Interviewer: The target is a lipocalin-like domain-containing protein from Azospirillum: MTAARRCKVLGKWRLTEADQWDRAYLDLVEPAYIRFDEDGRSEMVFGALQADLGCETGVSIIFFDFEGNDEMTSIHGTGTAELAEDESLEVEISIHHGDEILIKAHRW

The starting nanobody, numbered sequentially and not by an antibody scheme, is: QLQLVESGGGLVQAGGSLRLSCTASGSVSQMGWFRQGPGKEREFVAYIRVSNGKTYYADSVKGRFTISRDNAKNTLYLQMNSLKSEDTAVYYCAAWDDGEFSSMVWGKGTRVTVSS

Backbone model:
Amino acid sequence: MTAARRCKVLGKWRLTEADQWDRAYLDLVEPAYIRFDEDGRSEMVFGALQADLGCETGVSIIFFDFEGNDEMTSIHGTGTAELAEDESLEVEISIHHGDEILIKAHRW
Amino acid sequence: QLQLVESGGGLVQAGGSLRLSCTASGSVSQMGWFRQGPGKEREFVAYIRVSNGKTYYADSVKGRFTISRDNAKNTLYLQMNSLKSEDTAVYYCAAWDDGEFSSMVWGKGTRVTVSS
């Protein structure tokens, strides 16, 4: 198969709702987002967290690990981002030794 | 170093069934199956999040394949039913290491050939 990029999840997404946090917490430092770029420059920001992502892609889903900082604490974990039928993104994040968070996002 | 060992591949007639297994040597947070058919790029097949058991499937296999996991044996299964010639591929187990560094690890693959 030609090495064309086919992942529909690439790009920047505004994180708008989380099952454990309100909008004020999500946007604590800046408007929360997750950005999936080609060639490994993907990142996410929410609350006080800033993290770099490592990704493996399907057509409508991305599997990722992340490593970053929540204020002065290093954190890491894994997640998935799946495109929904309404064109929103469903993001699940599992923090190593921490919570699992379900987040709804929209293309930004 | 985390290692993944696949087994269960083989030759099977269209419409048949096959079960793949993948045993991990250490703790993992997510596991899944990918495949690469002749002349194609590797593609996602099925995936499971270990912490909550949630599963994900590629559209091409929904309703035919079932991923499951035996936590006690640290083993991932892929039950493949109603096999088609287009399912012919090398199937790779993949997992995310649950140690200090999250990184994806791949098995060597097991070949599945579906004859018409």

Designer: Every structure and binding outcome here is a prediction from a modelled interface, not a measurement.

Interviewer: Is the interaction with the target likely to be reinforced by R49Y?

Designer: No, likely undermined. The binder's Arg49 forms a salt bridge with target Glu92, and tyrosine has no positive charge to offer that carboxylate. The variant cannot be placed reliably, so blaming the lost charge is an inference. The starting design remains the incumbent.

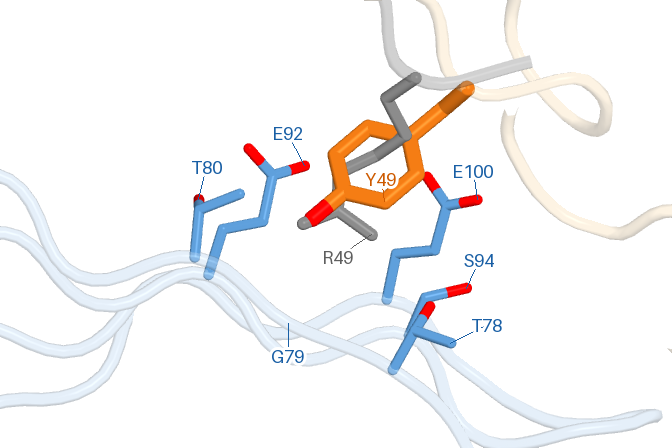
R49Y near target Thr80, Glu92 and Ser94, with the old side chain in gray, the new one in orange and target residues in blue. Here and below, any dashes link polar atoms that lie close in one sampled model; the description keeps to bonds found in a majority of the models.

Interviewer: Any binding benefit from S103G?

Designer: No predicted benefit, no harm. Serine and glycine alike only graze target Asp65, so the hydroxyl appears to contribute little in this design. The binder keeps Ser103.

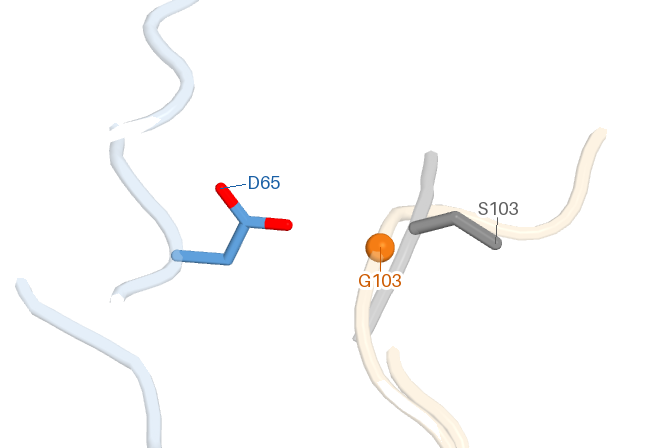
S103G beside target Asp65.

Interviewer: Explain how Y56G changes binding to the target.

Designer: It leaves predicted binding as is. The binder's Tyr56 rests against target Ile61 and hydrogen-bonds to Thr80 and Glu92, whereas glycine just brushes target Glu82. Binder Gln30 also loses its hydrogen bond to target Thr78. Two gains may compensate: binder Tyr47 reaches target Ile61, and binder Asn52 bonds to target Glu92. The incumbent stays.

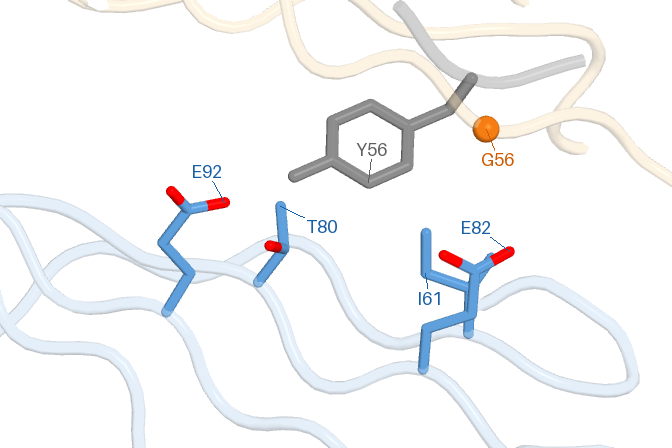
Y56G with target Ile61, Thr80, Glu82 and Glu92.

Interviewer: Does S102R compromise binding relative to the incumbent?

Designer: Yes, it is predicted to. The binder's Ser102 lightly touches target Asp65, His76, Gly77 and Thr78. Arginine might seem a good partner for the aspartate, but the variant has no dependable pose. Perhaps the space is too tight for so long a side chain. Serine stays.

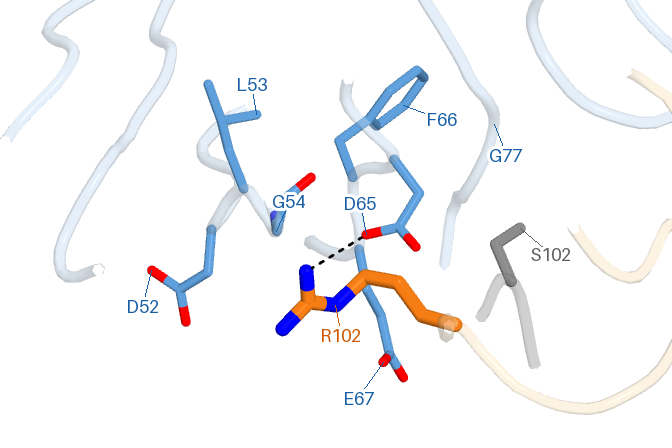
S102R among target Asp52, Leu53, Asp65, Phe66 and Glu67.

Interviewer: Is M104F likely to reinforce the interaction?

Designer: No, it is likely left as is. Methionine and phenylalanine both lie against target Glu56. Neither can pair with its charge, and the ring seems to supply much the same nonpolar contact, so the binder retains Met104.

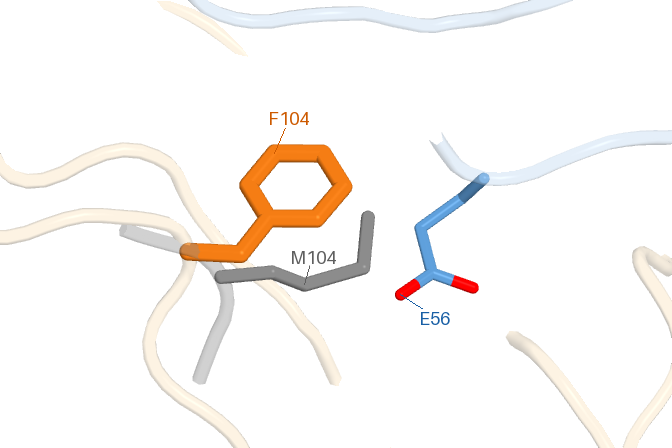
M104F beside target Glu56.

Interviewer: Does G99S bring any binding benefit?

Designer: Neither benefit nor harm is expected. The binder's Gly99 skims target His76 and His96, while serine makes backbone hydrogen bonds with both. Binder Arg49 also gains a bond to the backbone of target Glu92. These extra contacts don't explain the level result, and the mutation is not carried forward.

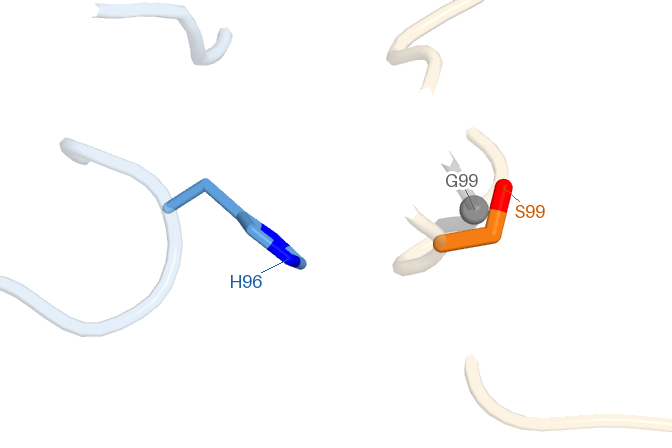
G99S beside target His96.

Interviewer: Briefly, how does D98H change binding?

Designer: It boosts predicted binding. Both residues make only glancing contact with target His96, and the differences appear elsewhere. Binder Tyr56 now meets target Phe63, binder Phe101 meets target Asp65, and binder Gln30 moves its hydrogen bond from target Thr78 to the backbone of Phe64. Removing a negative charge near this acidic surface may also help. The D98H variant becomes the incumbent.

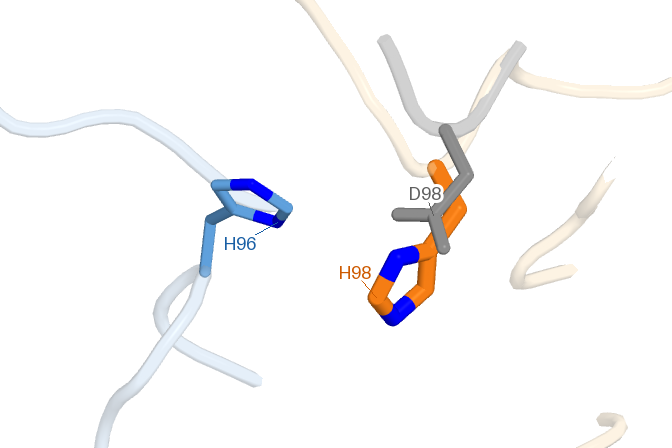
D98H beside target His96.

Interviewer: Does S29T compromise binding relative to that incumbent?

Designer: Yes, it compromises modelled binding. Either residue only grazes target Thr78, but with threonine, binder Gln30 loses its contacts with target Phe64 and Thr78, and binder Tyr56 leaves target Phe63. New salt bridges, from binder Arg42 to target Glu56 and binder Lys54 to target Glu90, evidently don't compensate. The added methyl may displace the neighbouring glutamine. Serine stays.

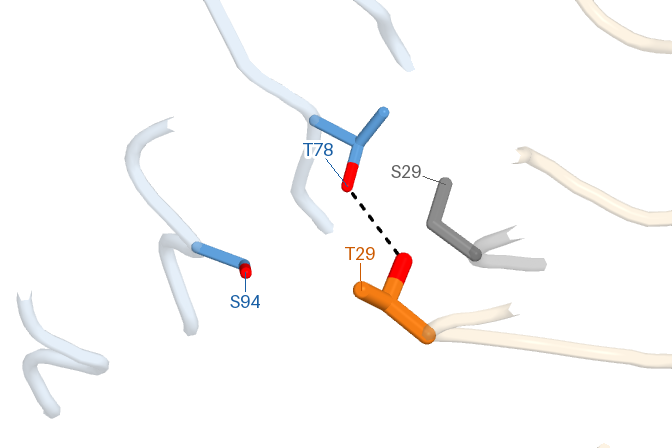
S29T near target Thr78 and Ser94.

Interviewer: Is the interaction likely to be reinforced by Y56T?

Designer: No, likely undermined, and severely. In the incumbent, Tyr56 spans target Ile61, Phe63, Thr80 and Glu82 and hydrogen-bonds to Thr80. The threonine variant finds no reliable placement. Losing the ring may not be the whole cause, since glycine is tolerated in the starting design. Threonine's branched shape or the changed background could matter. Tyrosine stays.

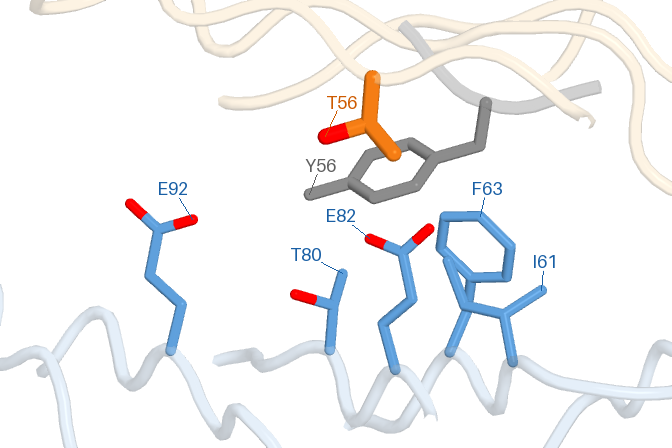
Y56T with target Ile61, Phe63, Thr80 and Glu82.

Interviewer: Any binding benefit from Q30T?

Designer: None. It's a large predicted liability. The binder's Gln30 lies against target Thr78 and hydrogen-bonds to the backbone of Phe64. Threonine is shorter and lacks the amide, so it plausibly cannot do both, though its pose is too uncertain to tell. The incumbent is unchanged.

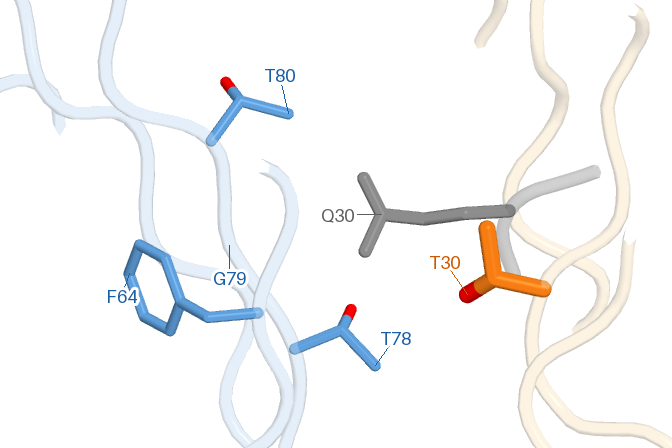
Q30T near target Phe64, Thr78, Gly79 and Thr80.

Interviewer: What does Y47Q do to binding?

Designer: It sharply erodes predicted binding. The binder's Tyr47 sits against target Phe63, and with glutamine there is no trustworthy arrangement of the complex. I infer that a flexible polar amide is a poor substitute for a broad ring over that hydrophobic side chain. The mutation is dropped.

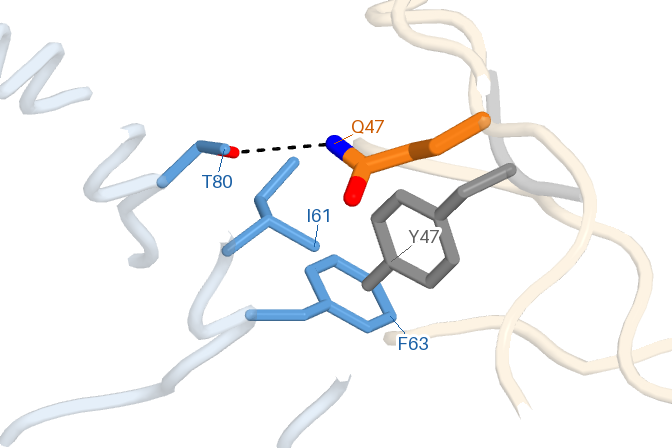
Y47Q near target Ile61, Phe63 and Thr80.

Interviewer: Does Q30N compromise binding?

Designer: Yes, heavily, according to the prediction. Asparagine keeps the amide but is one methylene shorter, and the variant has no convincing pose. Taken with threonine, this suggests that binder Gln30 needs its length to reach the target's Phe64 backbone while touching Thr78. Glutamine stays.

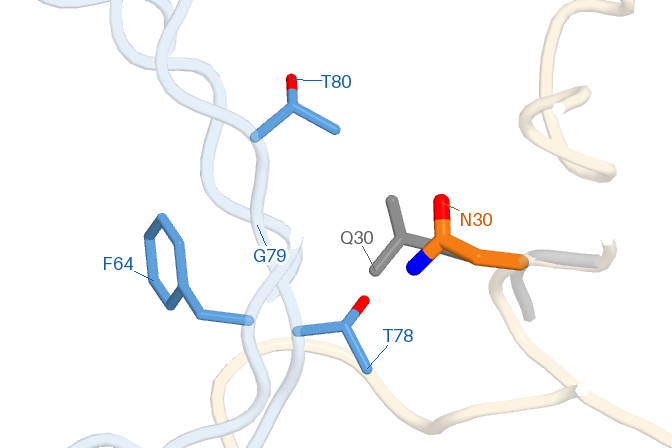
Q30N laid onto the incumbent's pose, near target Phe64, Thr78, Gly79 and Thr80.

Interviewer: Is W96Y likely to reinforce the interaction?

Designer: Yes, likely reinforced. The binder's Trp96 contacts target Gly54, Glu56, Phe64 and Asp65. Tyrosine settles against target Phe63, Phe64, Asp65 and Thr78 and hydrogen-bonds to the Asp65 backbone. Binder Phe34 gains target Phe63 as binder Tyr56 loses it, and binder Arg42 forms a salt bridge with target Glu56. Binder Gln30 trades its previous contacts for a hydrogen bond to target Thr78. The smaller ring may seat better on these strands. W96Y joins D98H in the incumbent.

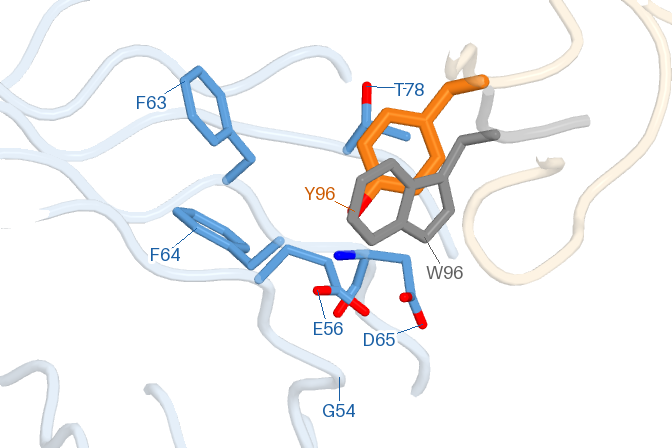
W96Y among target Gly54, Glu56, Phe63, Phe64, Asp65 and Thr78.

Interviewer: Is there any binding benefit from S51D?

Designer: No benefit, no harm, as modelled. The binder's Ser51 hydrogen-bonds to target Glu100. Aspartate still touches that residue but puts two negative charges together, and binder Arg49 loses its bond to the backbone of target Glu92. The contacts don't explain why this is tolerated. Serine is retained.

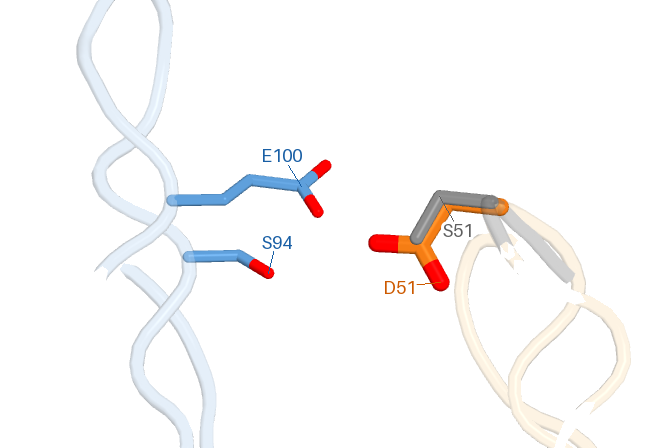
S51D near target Ser94 and Glu100.

Interviewer: Explain briefly how Y56R changes binding.

Designer: It greatly erodes computed binding. The binder's Tyr56 covers target Ile61, Thr80 and Glu82 and bonds to Thr80, while the arginine variant cannot be positioned with confidence. Nearby glutamates apparently aren't enough to make a positive charge welcome. Given glycine and threonine, an ill-fitting side chain may cost more than none, although the backgrounds differ. The incumbent stands.

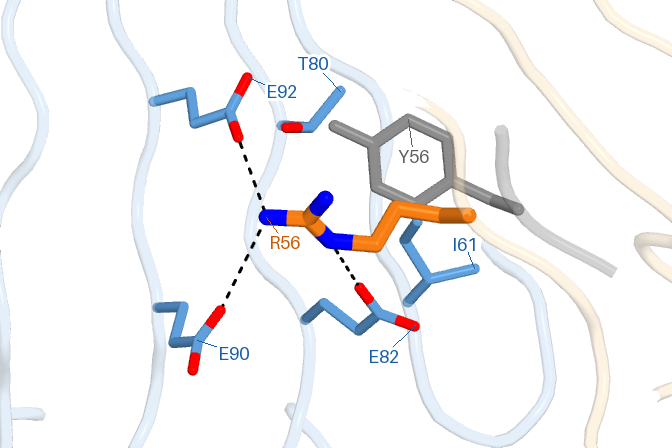
Y56R with target Ile61, Thr80, Glu82, Glu90 and Glu92.

Interviewer: Does S103G compromise binding when made on the present incumbent?

Designer: No, it's a predicted improvement. Where serine hardly touches target Asp65, glycine makes a backbone hydrogen bond to it. Binder Ser29 bonds to target Thr78, and binder Gln30 lies against that threonine and bonds to the backbone of target Gly79. Lost are the links from binder Arg42, Arg49 and Phe101 to target Glu56, Thr80 and His76, respectively. The same mutation is neutral in the earlier step, so glycine's flexibility may pay only once the loop carries His98, Tyr96 or both. It is carried forward.

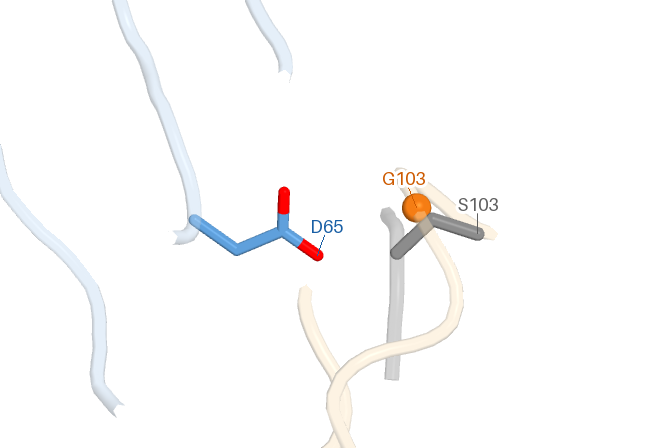
S103G beside target Asp65.

Interviewer: Is the interaction likely to be reinforced by Y96F?

Designer: No, likely left as is. Phenylalanine keeps the packing against target Phe63, Phe64, Asp65 and Thr78 but lacks the hydrogen bonds tyrosine now makes to the target backbone at Gly54 and Phe63. Binder Tyr56 regains target Phe63, while binder Glu41 and Arg49 lose bonds to target Ala3 and Ser94, respectively. The ring's fit seems to matter more than its hydroxyl. The binder keeps Tyr96.

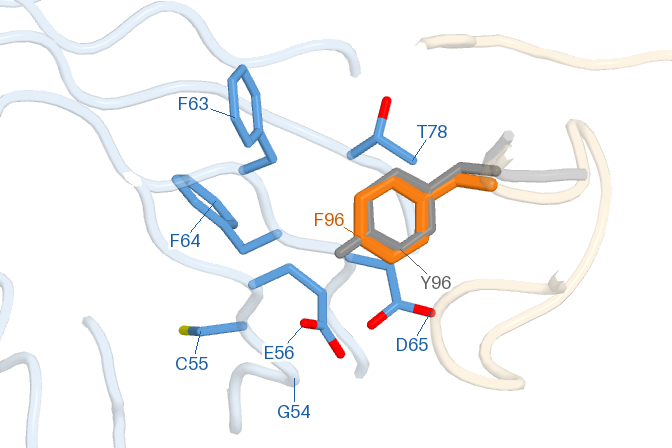
Y96F among target Gly54, Phe63, Phe64, Asp65 and Thr78.

Interviewer: Any binding benefit from D97P?

Designer: Yes, a predicted benefit. Neither residue touches the target consistently, and binder Glu41 loses contact with target Thr2 and Ala3, so the contacts don't account for it. Proline may hold the loop in a useful shape, or removing another negative charge may ease repulsion. D97P enters the incumbent.

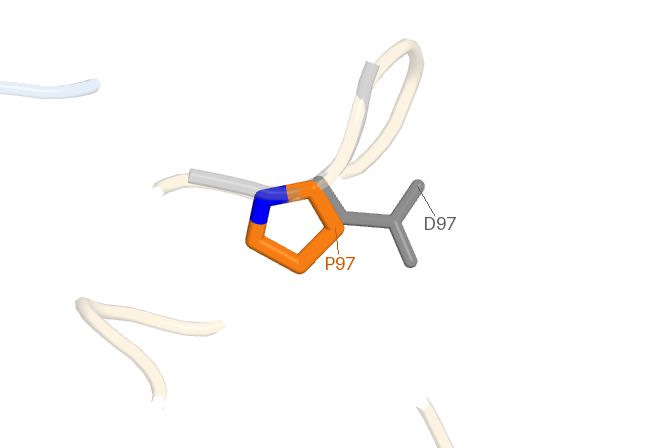
D97P, with no target residue close enough to be drawn.

Interviewer: Which design ranks best overall?

Designer: The one carrying W96Y, D97P, D98H and S103G. Its predicted binding is far better than the start's, and its interface is modelled with confidence. Its sequence is: QLQLVESGGGLVQAGGSLRLSCTASGSVSQMGWFRQGPGKEREFVAYIRVSNGKTYYADSVKGRFTISRDNAKNTLYLQMNSLKSEDTAVYYCAAYPHGEFSGMVWGKGTRVTVSS

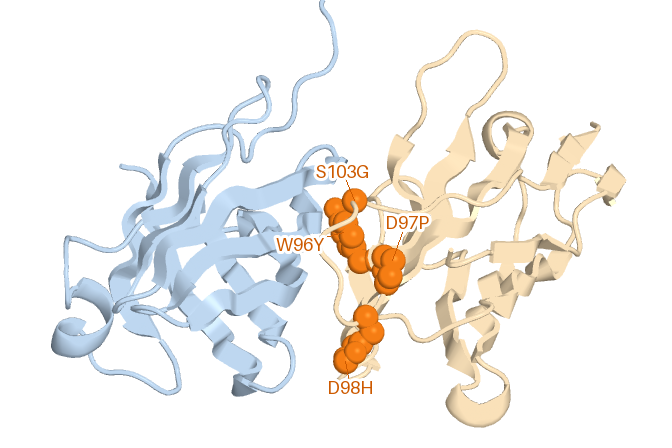
The whole final complex, with the target in pale blue, the binder in pale orange and the side chains that differ from the start as orange spheres.

Interviewer: What does this target want from a binder?

Designer: The predictions favor aromatic cover for the target's strands around Ile61 and Phe63, supplied by binder Phe34, Phe44, Tyr47 and Tyr56. At binder position 96, tyrosine outranks tryptophan, and phenylalanine does about as well as tyrosine. Position 30 favors glutamine, probably for its reach to the target backbone, with serine beside it at 29.

The target's acidic residues pair with well-placed positive charges: binder Arg49 with target Glu92, binder Lys54 with target Glu90 and Glu92, and binder Arg42 with target Glu56. In the binder's long loop, the predictions favor Pro97 and His98 over aspartates, a small serine at 102, and glycine at 103 once Tyr96 and His98 are present. Binder positions 51 and 104 tolerate the alternatives tried.

They argue against shortening the binder's Gln30, branching at 29, exchanging the ring at 47 for an amide or replacing Arg49 with tyrosine. They also disfavor threonine at 56, and arginine at 56 or 102, even with acidic target residues close by.